Target, dTMP kinase from Sphaerisporangium: MTDFSVLLGPDYVGKTTVLRELAERGVNVAACDDARFPVLGALRLLWLGEVLPELGRRYSRTMAMAVLNPLVVHLRDQVELLAADGPVVVDSYYYKLLAKLRMADALAVGTASAWRELPRPSRVVFLDADPECTWARTHDGADLNPLEHYGRRPTREAFVRYQRDLRAHLLNTASGVPLTVVDATADLDSVVAAVEAALGVRVPQGQPA

Starting minibinder: NIMGYTDEDFKSPEFREYVKEYAENEAKKGKKGNVLAAKLVLDFAENGSDSDSRFRLMMAFFFMMFFS

Here is the predicted structure of the unmutated complex.
């Protein structure tokens, strides 16, 4: 089976920046918003522009929810395509989506079981930071969206409570996969190096088998 | 409720202003999908009263999340 890793973490831990640095260093990144694979962006715009506005008229909830499967399954297909060219890291896989669906009490029957049949990663690298520390990256909440905090306003307390719950859900959802925690409060170069080491993407010279 | 919000929260003037500001900022960034999703959230605030409108709201949030 194809060997791949997942990079996971709560919001504002720097995951996007780390993924860009890994890609510059030759690591293949599988992600939903990749210009090489435009199908997911097209589906997103079609759902937001047609299916969801016509929900209950032209389209059922079953139709609307069906888009979550290609969102997840296409990440598996990216892994299989990219693995021929070297190591692959997947941005969140289905784990973050599943965690947030659970937090919203919106997980449809059968969804989780279907996604658990997808290929299992060899490892998860978890970018971890205390949300009291990462609050500074939100520009006093100005950059937050409603799925990154509790309550009506993006306050520090609302953000911190949400991100701690998200962390717990992410770890639970990814249970059963070998996991390495990386302290995301360190400087960027140190974080990237720790992630590379955890991914095993640097070729060790003379490494015993 | 959705993500710890109630229907009353999603319809409040404070939340509506927050979503409008978000949409304006995302439009400046060229994030077309986030703008469309924000419009669905605002539509719930204006017109939402049933389980289909709540479901639409939930899906709009997940498209913000999954592609943000």

All structures and outcomes here are computed rather than measured, with each edit's effect inferred from a modelled complex.

## Design 1

What happens when the binder has glutamate in place of Lys32 and leucine in place of Phe61?

Prediction: The pair is beneficial. Glu32 rests against the target's Leu45, where lysine had no steady contact. Leu61 still reaches the target's Pro146 and Leu147, suggesting that this nonpolar patch needs no aromatic ring. Either edit could be responsible, and both enter the baseline.

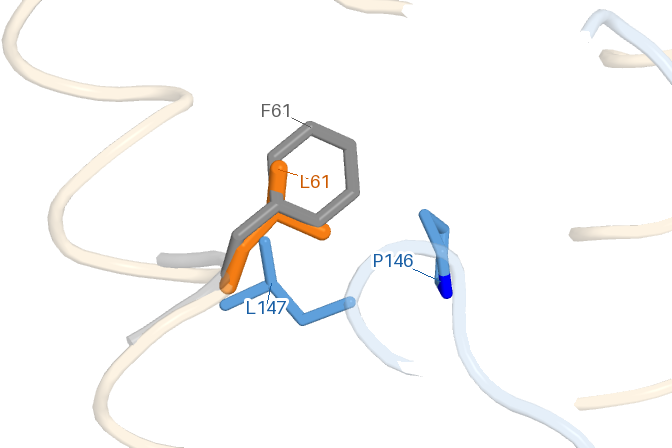
Leucine in place of Phe61 beside Pro146 and Leu147, with the old side chain gray, the new one orange and target residues blue. Only one of the repeated predictions is pictured each time, with dashes for its possible hydrogen bonds; the discussion ignores those that don't recur across predictions.

## Design 2

How does the binder fare with phenylalanine in place of Tyr18 and methionine in place of Phe66?

Prediction: The effect is neutral, so the baseline stands. Phe18 loses tyrosine's hydrogen bonds to the target's Leu144, Asn145 and His149 but stays against that loop. Met66 keeps the target's Leu97 while releasing Cys32 and Leu71. Ring packing at position 18 may matter more than the hydroxyl.

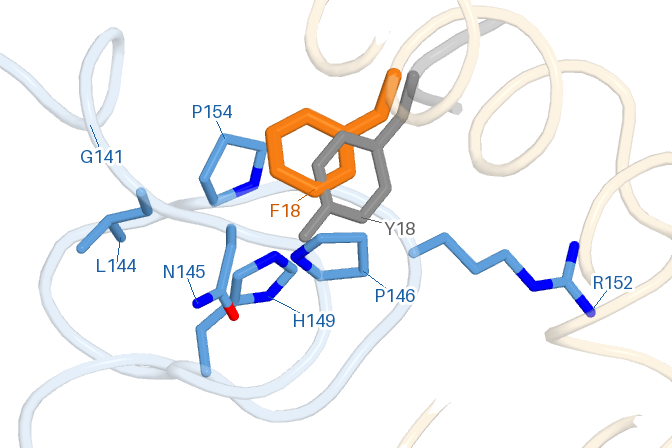
Phenylalanine in place of Tyr18 near target Asn145, Pro146 and His149.

## Design 3

What about arginine in place of Glu14 and phenylalanine in place of Ser68?

Prediction: This design is expected to be a weaker binder than the baseline. Glu14, in the binder's second helix, lies against the target's Arg153, and arginine there brings two positive charges together, a plausible penalty. The terminal residue only grazes the target in either form.

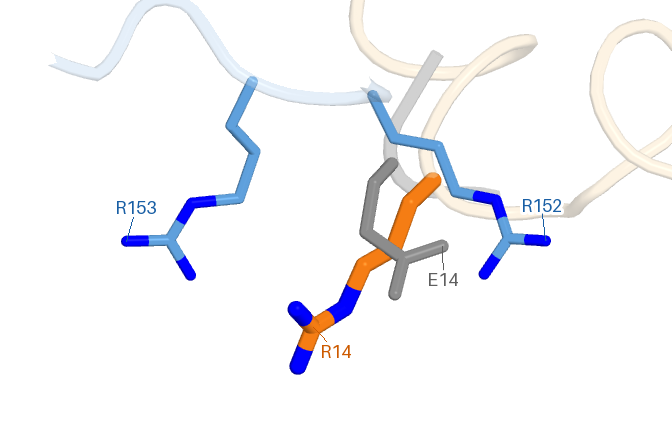
Arginine in place of Glu14 beside target Arg152 and Arg153.

## Design 4

What follows from aspartate in place of Glu14, histidine in place of Tyr18, glutamine in place of Ala60 and isoleucine in place of Met64?

Prediction: Together they strongly destabilize the complex. His18 keeps a hydrogen bond to the target's His149, but loses those to the Leu144 and Asn145 backbone, along with packing on Pro146. The other edited positions keep their contacts. The smaller, more polar ring is a suspect, though no edit is isolated.

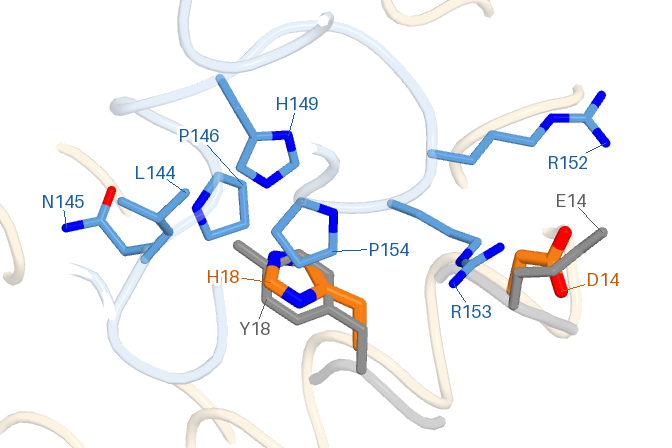
Histidine in place of Tyr18 and aspartate in place of Glu14, near target Pro146, His149 and Arg153.

## Design 5

How does the complex respond to serine in place of Leu40 and tyrosine in place of Met65?

Prediction: The effect is negative. Ser40, in the third helix, loses leucine's hold on the target's Leu48 and Leu52. Tyr65 lies against the target's Asn145 and Pro146, whereas methionine reached Leu97 and Lys100. Either loss of packing could be costly.

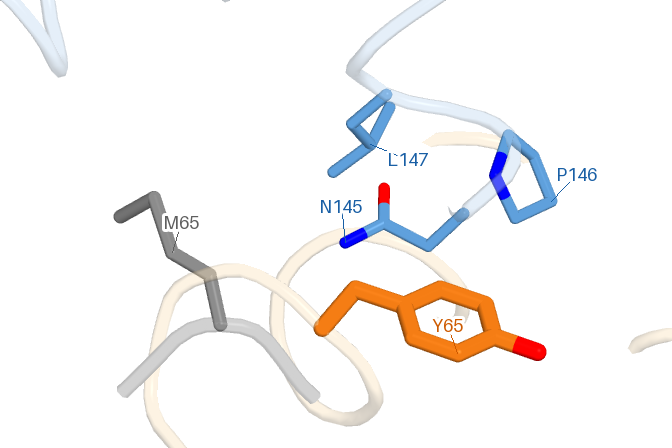
Tyrosine in place of Met65 near target Asn145, Pro146 and Leu147, with the old binder laid onto the new pose.

## Design 6

What do lysine in place of Ile2 and tryptophan in place of Phe66 do?

Prediction: They are neutral, and neither is kept. Position 2 makes no lasting contact either way. Trp66 retains the target's Leu71 but loses Cys32 and Leu97. As with methionine, shedding contacts at this loop position seems to cost little.

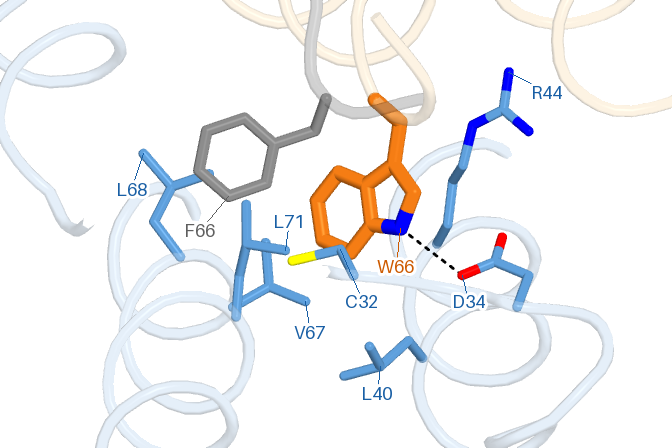
Tryptophan in place of Phe66 near target Cys32 and Leu71.

## Design 7

What comes of tryptophan in place of Glu8, glutamine in place of Phe63, asparagine in place of Phe66 and tyrosine in place of Phe67?

Prediction: The combination is strongly deleterious. Gln63, in the fourth helix, adds a hydrogen bond to the target's Arg44 but loses Leu52 and Val67. Asn66 has no steady partner, Tyr67 trades the target's Leu40 and Leu71 for Cys32 and Asp33, and Trp8 picks up the target's Gly151. Making three hydrophobic side chains more polar at once may sacrifice too much packing.

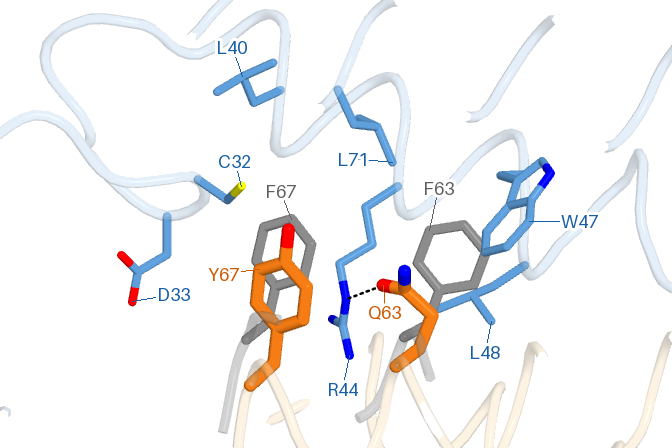
Glutamine in place of Phe63 and tyrosine in place of Phe67, near target Arg44, Trp47 and Leu48.

## Design 8

What is the effect of threonine in place of Ser12 and isoleucine in place of Leu40?

Prediction: These edits destabilize the complex. Thr12 still meets the target's Arg152, and Ile40 its Leu48 and Leu52. The edited residues' contacts do not explain the result, although both new side chains branch near the backbone, which can restrict their fit.

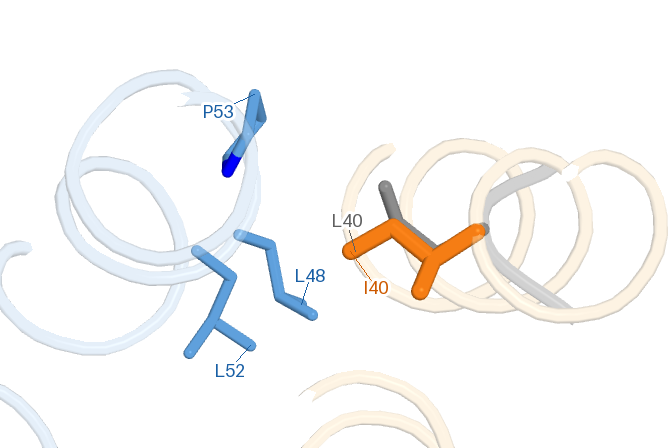
Isoleucine in place of Leu40 beside target Leu48, Leu52 and Pro53.

## Design 9

What happens with tyrosine in place of Phe10 and histidine in place of Leu36?

Prediction: A weaker binder is expected. Position 10 stays off the interface. His36 keeps leucine's contact with the target's Leu48 and adds a hydrogen bond to its backbone, which may not repay the cost of a polar ring on a nonpolar surface.

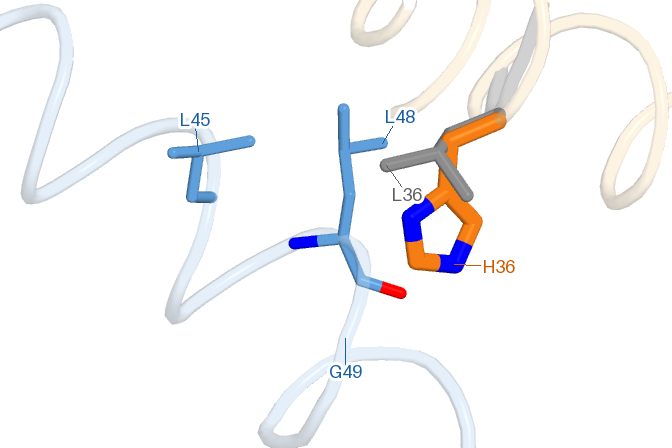
Histidine in place of Leu36 near target Leu45, Leu48 and Gly49.

## Design 10

How does the binder's opening loop respond to glycine in place of Met3 and isoleucine in place of Gly4?

Prediction: The effect is positive, and both edits join the baseline. Gly3 gives up methionine's packing on the target's Met103, Ala104 and Tyr162, while Ile4 merely brushes its Tyr150. The gain may arise elsewhere, as the binder's Glu14 and Glu21 form salt bridges with the target's Arg152 and Arg153, respectively.

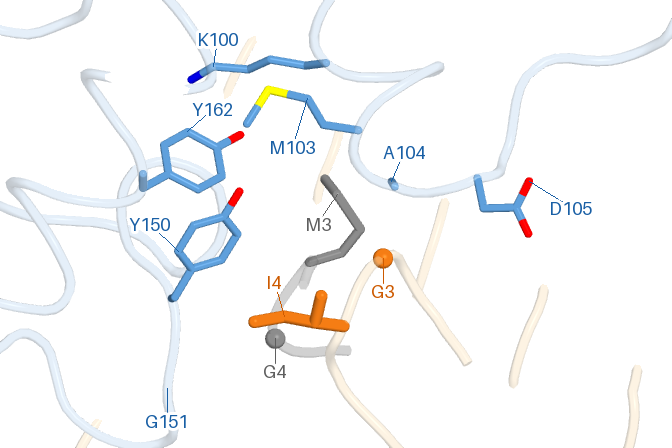
Glycine in place of Met3 and isoleucine in place of Gly4, near target Met103, Ala104, Tyr150 and Tyr162.

## Design 11

What about phenylalanine in place of Ile2, glutamine in place of Asp9, glutamate in place of Gly33 and asparagine in place of Phe66?

Prediction: The set stabilizes the complex and becomes the baseline. Glu33, in the third helix, forms a salt bridge with the target's Arg44 and lies along Leu45 and Leu48, all of which glycine only skimmed. Phe2 gains the target's Ala106. Gln9 loses a salt bridge to the target's Arg152 but touches it and Gly151, while Asn66 sheds phenylalanine's packing.

Glu33 offers a plausible explanation, though the credit cannot be divided. Asn66 also appears in design 7, so it seems unlikely to account for that setback alone.

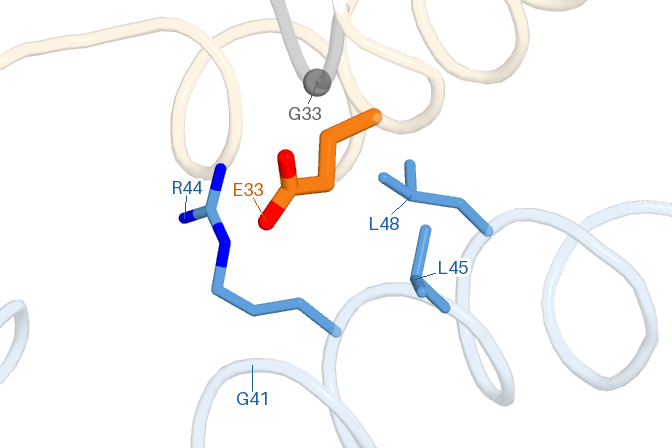
Glutamate in place of Gly33 beside target Arg44, Leu45 and Leu48.

## Design 12

What follows from glutamine in place of Glu14 and phenylalanine in place of Glu33?

Prediction: This is expected to be a much weaker binder. Phe33 covers the target's Arg44, Leu45 and Leu48 but cannot form the salt bridge, and Gln14 draws back from its Arg152 and Arg153. Both edits remove a negative charge beside arginine, which probably matters.

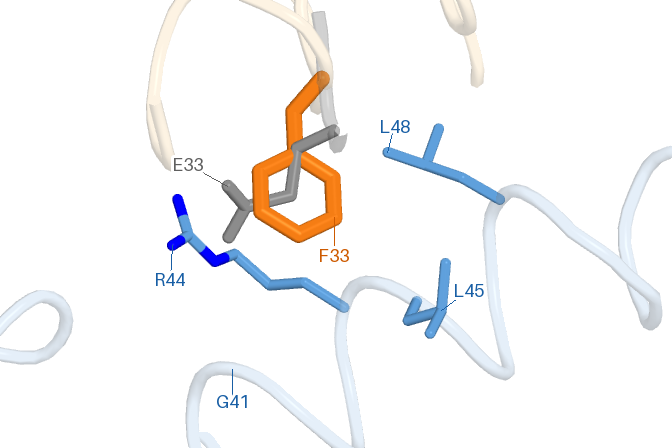
Phenylalanine in place of Glu33 near target Arg44, Leu45 and Leu48.

## Design 13

What do methionine in place of Leu42 and phenylalanine in place of Met58 bring?

Prediction: The pair is neutral, leaving the baseline unchanged. Position 42 has no steady target contact. Phe58 keeps the target's Leu147 and adds Leu101, Ala104 and Ala106, so the larger ring appears to fit without offering a net benefit.

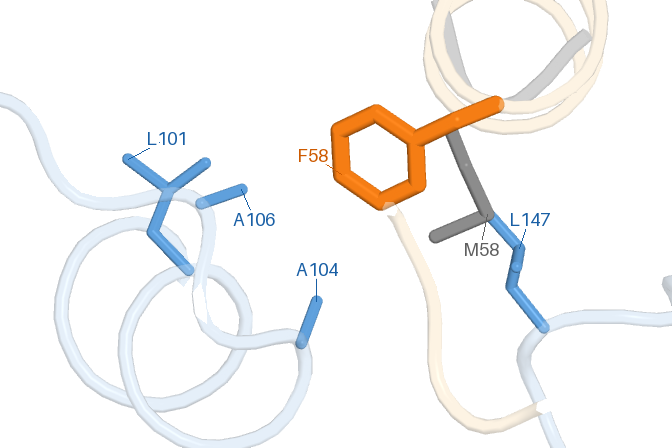
Phenylalanine in place of Met58 among target Leu101, Ala104, Ala106 and Leu147.

## Design 14

How does the design fare with tyrosine in place of Phe63 and alanine in place of Met64?

Prediction: The edits are deleterious. Tyr63 still touches the target's Arg44 and Leu48, but loses Trp47, Leu52, Val67 and the backbone hydrogen bond to Arg44. Position 64 hardly reaches the target either way. The added hydroxyl may suit this largely hydrophobic site poorly.

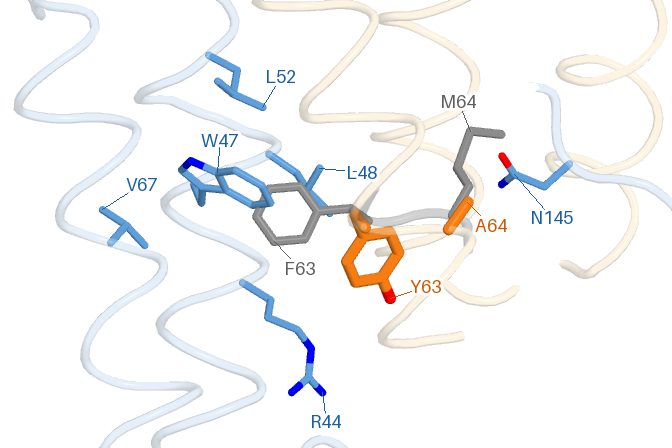
Tyrosine in place of Phe63 and alanine in place of Met64, near target Arg44, Trp47, Leu48 and Asn145.

## Design 15

What if lysine in place of Arg16 accompanies tyrosine in place of Phe63?

Prediction: The effect is negative. Position 16 makes no steady target contact, and Tyr63 loses the same interactions as before. Seeing this with two different companion edits strengthens the case against tyrosine here.

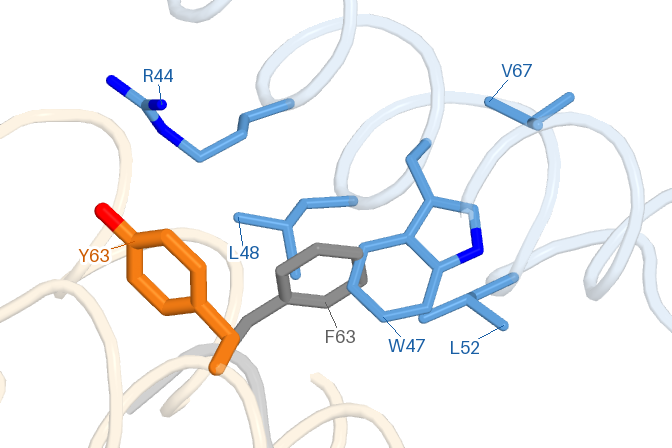
Tyrosine in place of Phe63 among target Arg44, Trp47, Leu48, Leu52 and Val67.

## Design 16

What comes of glycine in place of Ala37 and proline in place of Ala60?

Prediction: They strongly destabilize the complex. Gly37 nearly loses touch with the target's Leu48. The binder shifts, and position 60, once at the fringe of the target's Leu48 and Leu52, meets Ala104 and Ala106. Glycine and proline both tend to disrupt helices, so distorted third and fourth helices may be responsible.

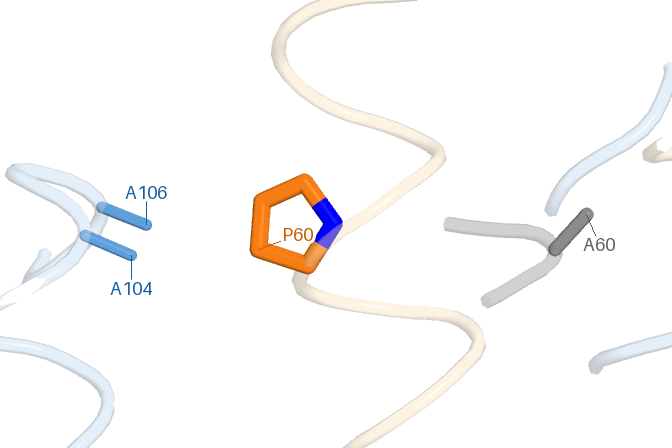
Proline in place of Ala60 near target Ala104 and Ala106, with the old binder laid onto the new pose.

## Design 17

What happens with phenylalanine in place of Glu33 and glutamate in place of Ser68?

Prediction: The pair is strongly deleterious. Phe33 again keeps the packing but forfeits the salt bridge to the target's Arg44. Glu68 leaves the target's Thr16 and grazes Asp33. The steep decline in both Phe33 designs points to the salt bridge, although neither tests that edit alone.

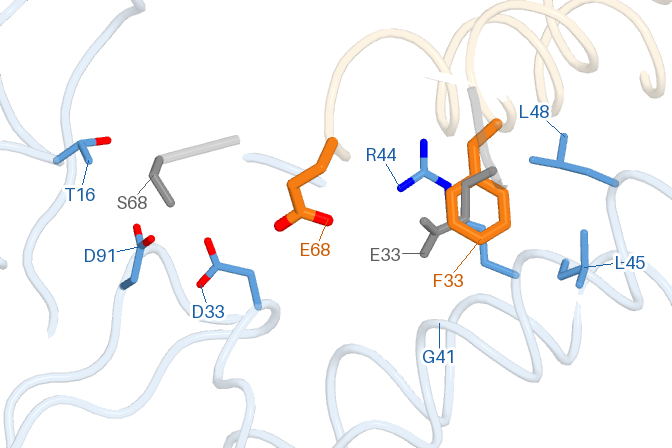
Phenylalanine in place of Glu33 and glutamate in place of Ser68, near target Thr16, Asp33 and Arg44.

## What the predictions favor

Design 11, which includes the edits of designs 1 and 10, is the best overall and is expected to be a much stronger binder than the start.

Final sequence: NFGIYTDEQFKSPEFREYVKEYAENEAKKGKEENVLAAKLVLDFAENGSDSDSRFRLMMALFFMMNFS

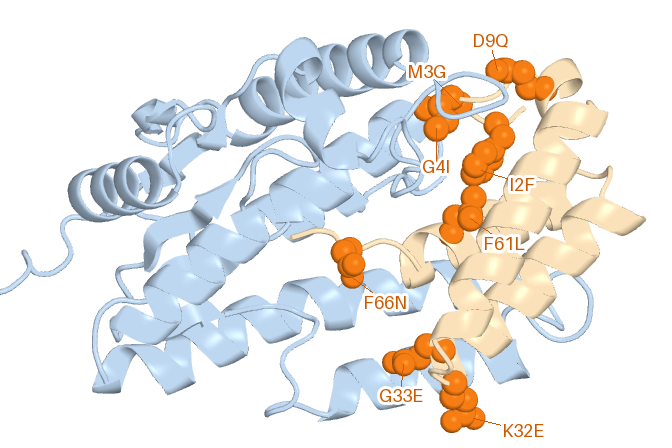
The final complex, with the target pale blue, the binder pale orange and side chains that differ from the start as orange spheres.

The predictions favor nonpolar side chains against the target's Trp47, Leu48, Leu52 and Val67: the binder's Phe63 most clearly, supported by Leu36, Ala37 and Leu40. The target's loop around Pro146 appears to suit a six-membered aromatic ring at binder position 18 and leucine at 61.

Acidic residues are favored beside the target's arginines, especially the binder's Glu33 at Arg44 and Glu14 near Arg152 and Arg153. The binder's Glu21 and Asp52 also pair with the target's Arg153 and Arg61, though neither is varied here. Binder positions 58 and 66 look more tolerant.

The predictions argue against removing or reversing the charges at 14 and 33, adding polar groups at 36, 40 or 63, and placing glycine or proline within the contacting helices.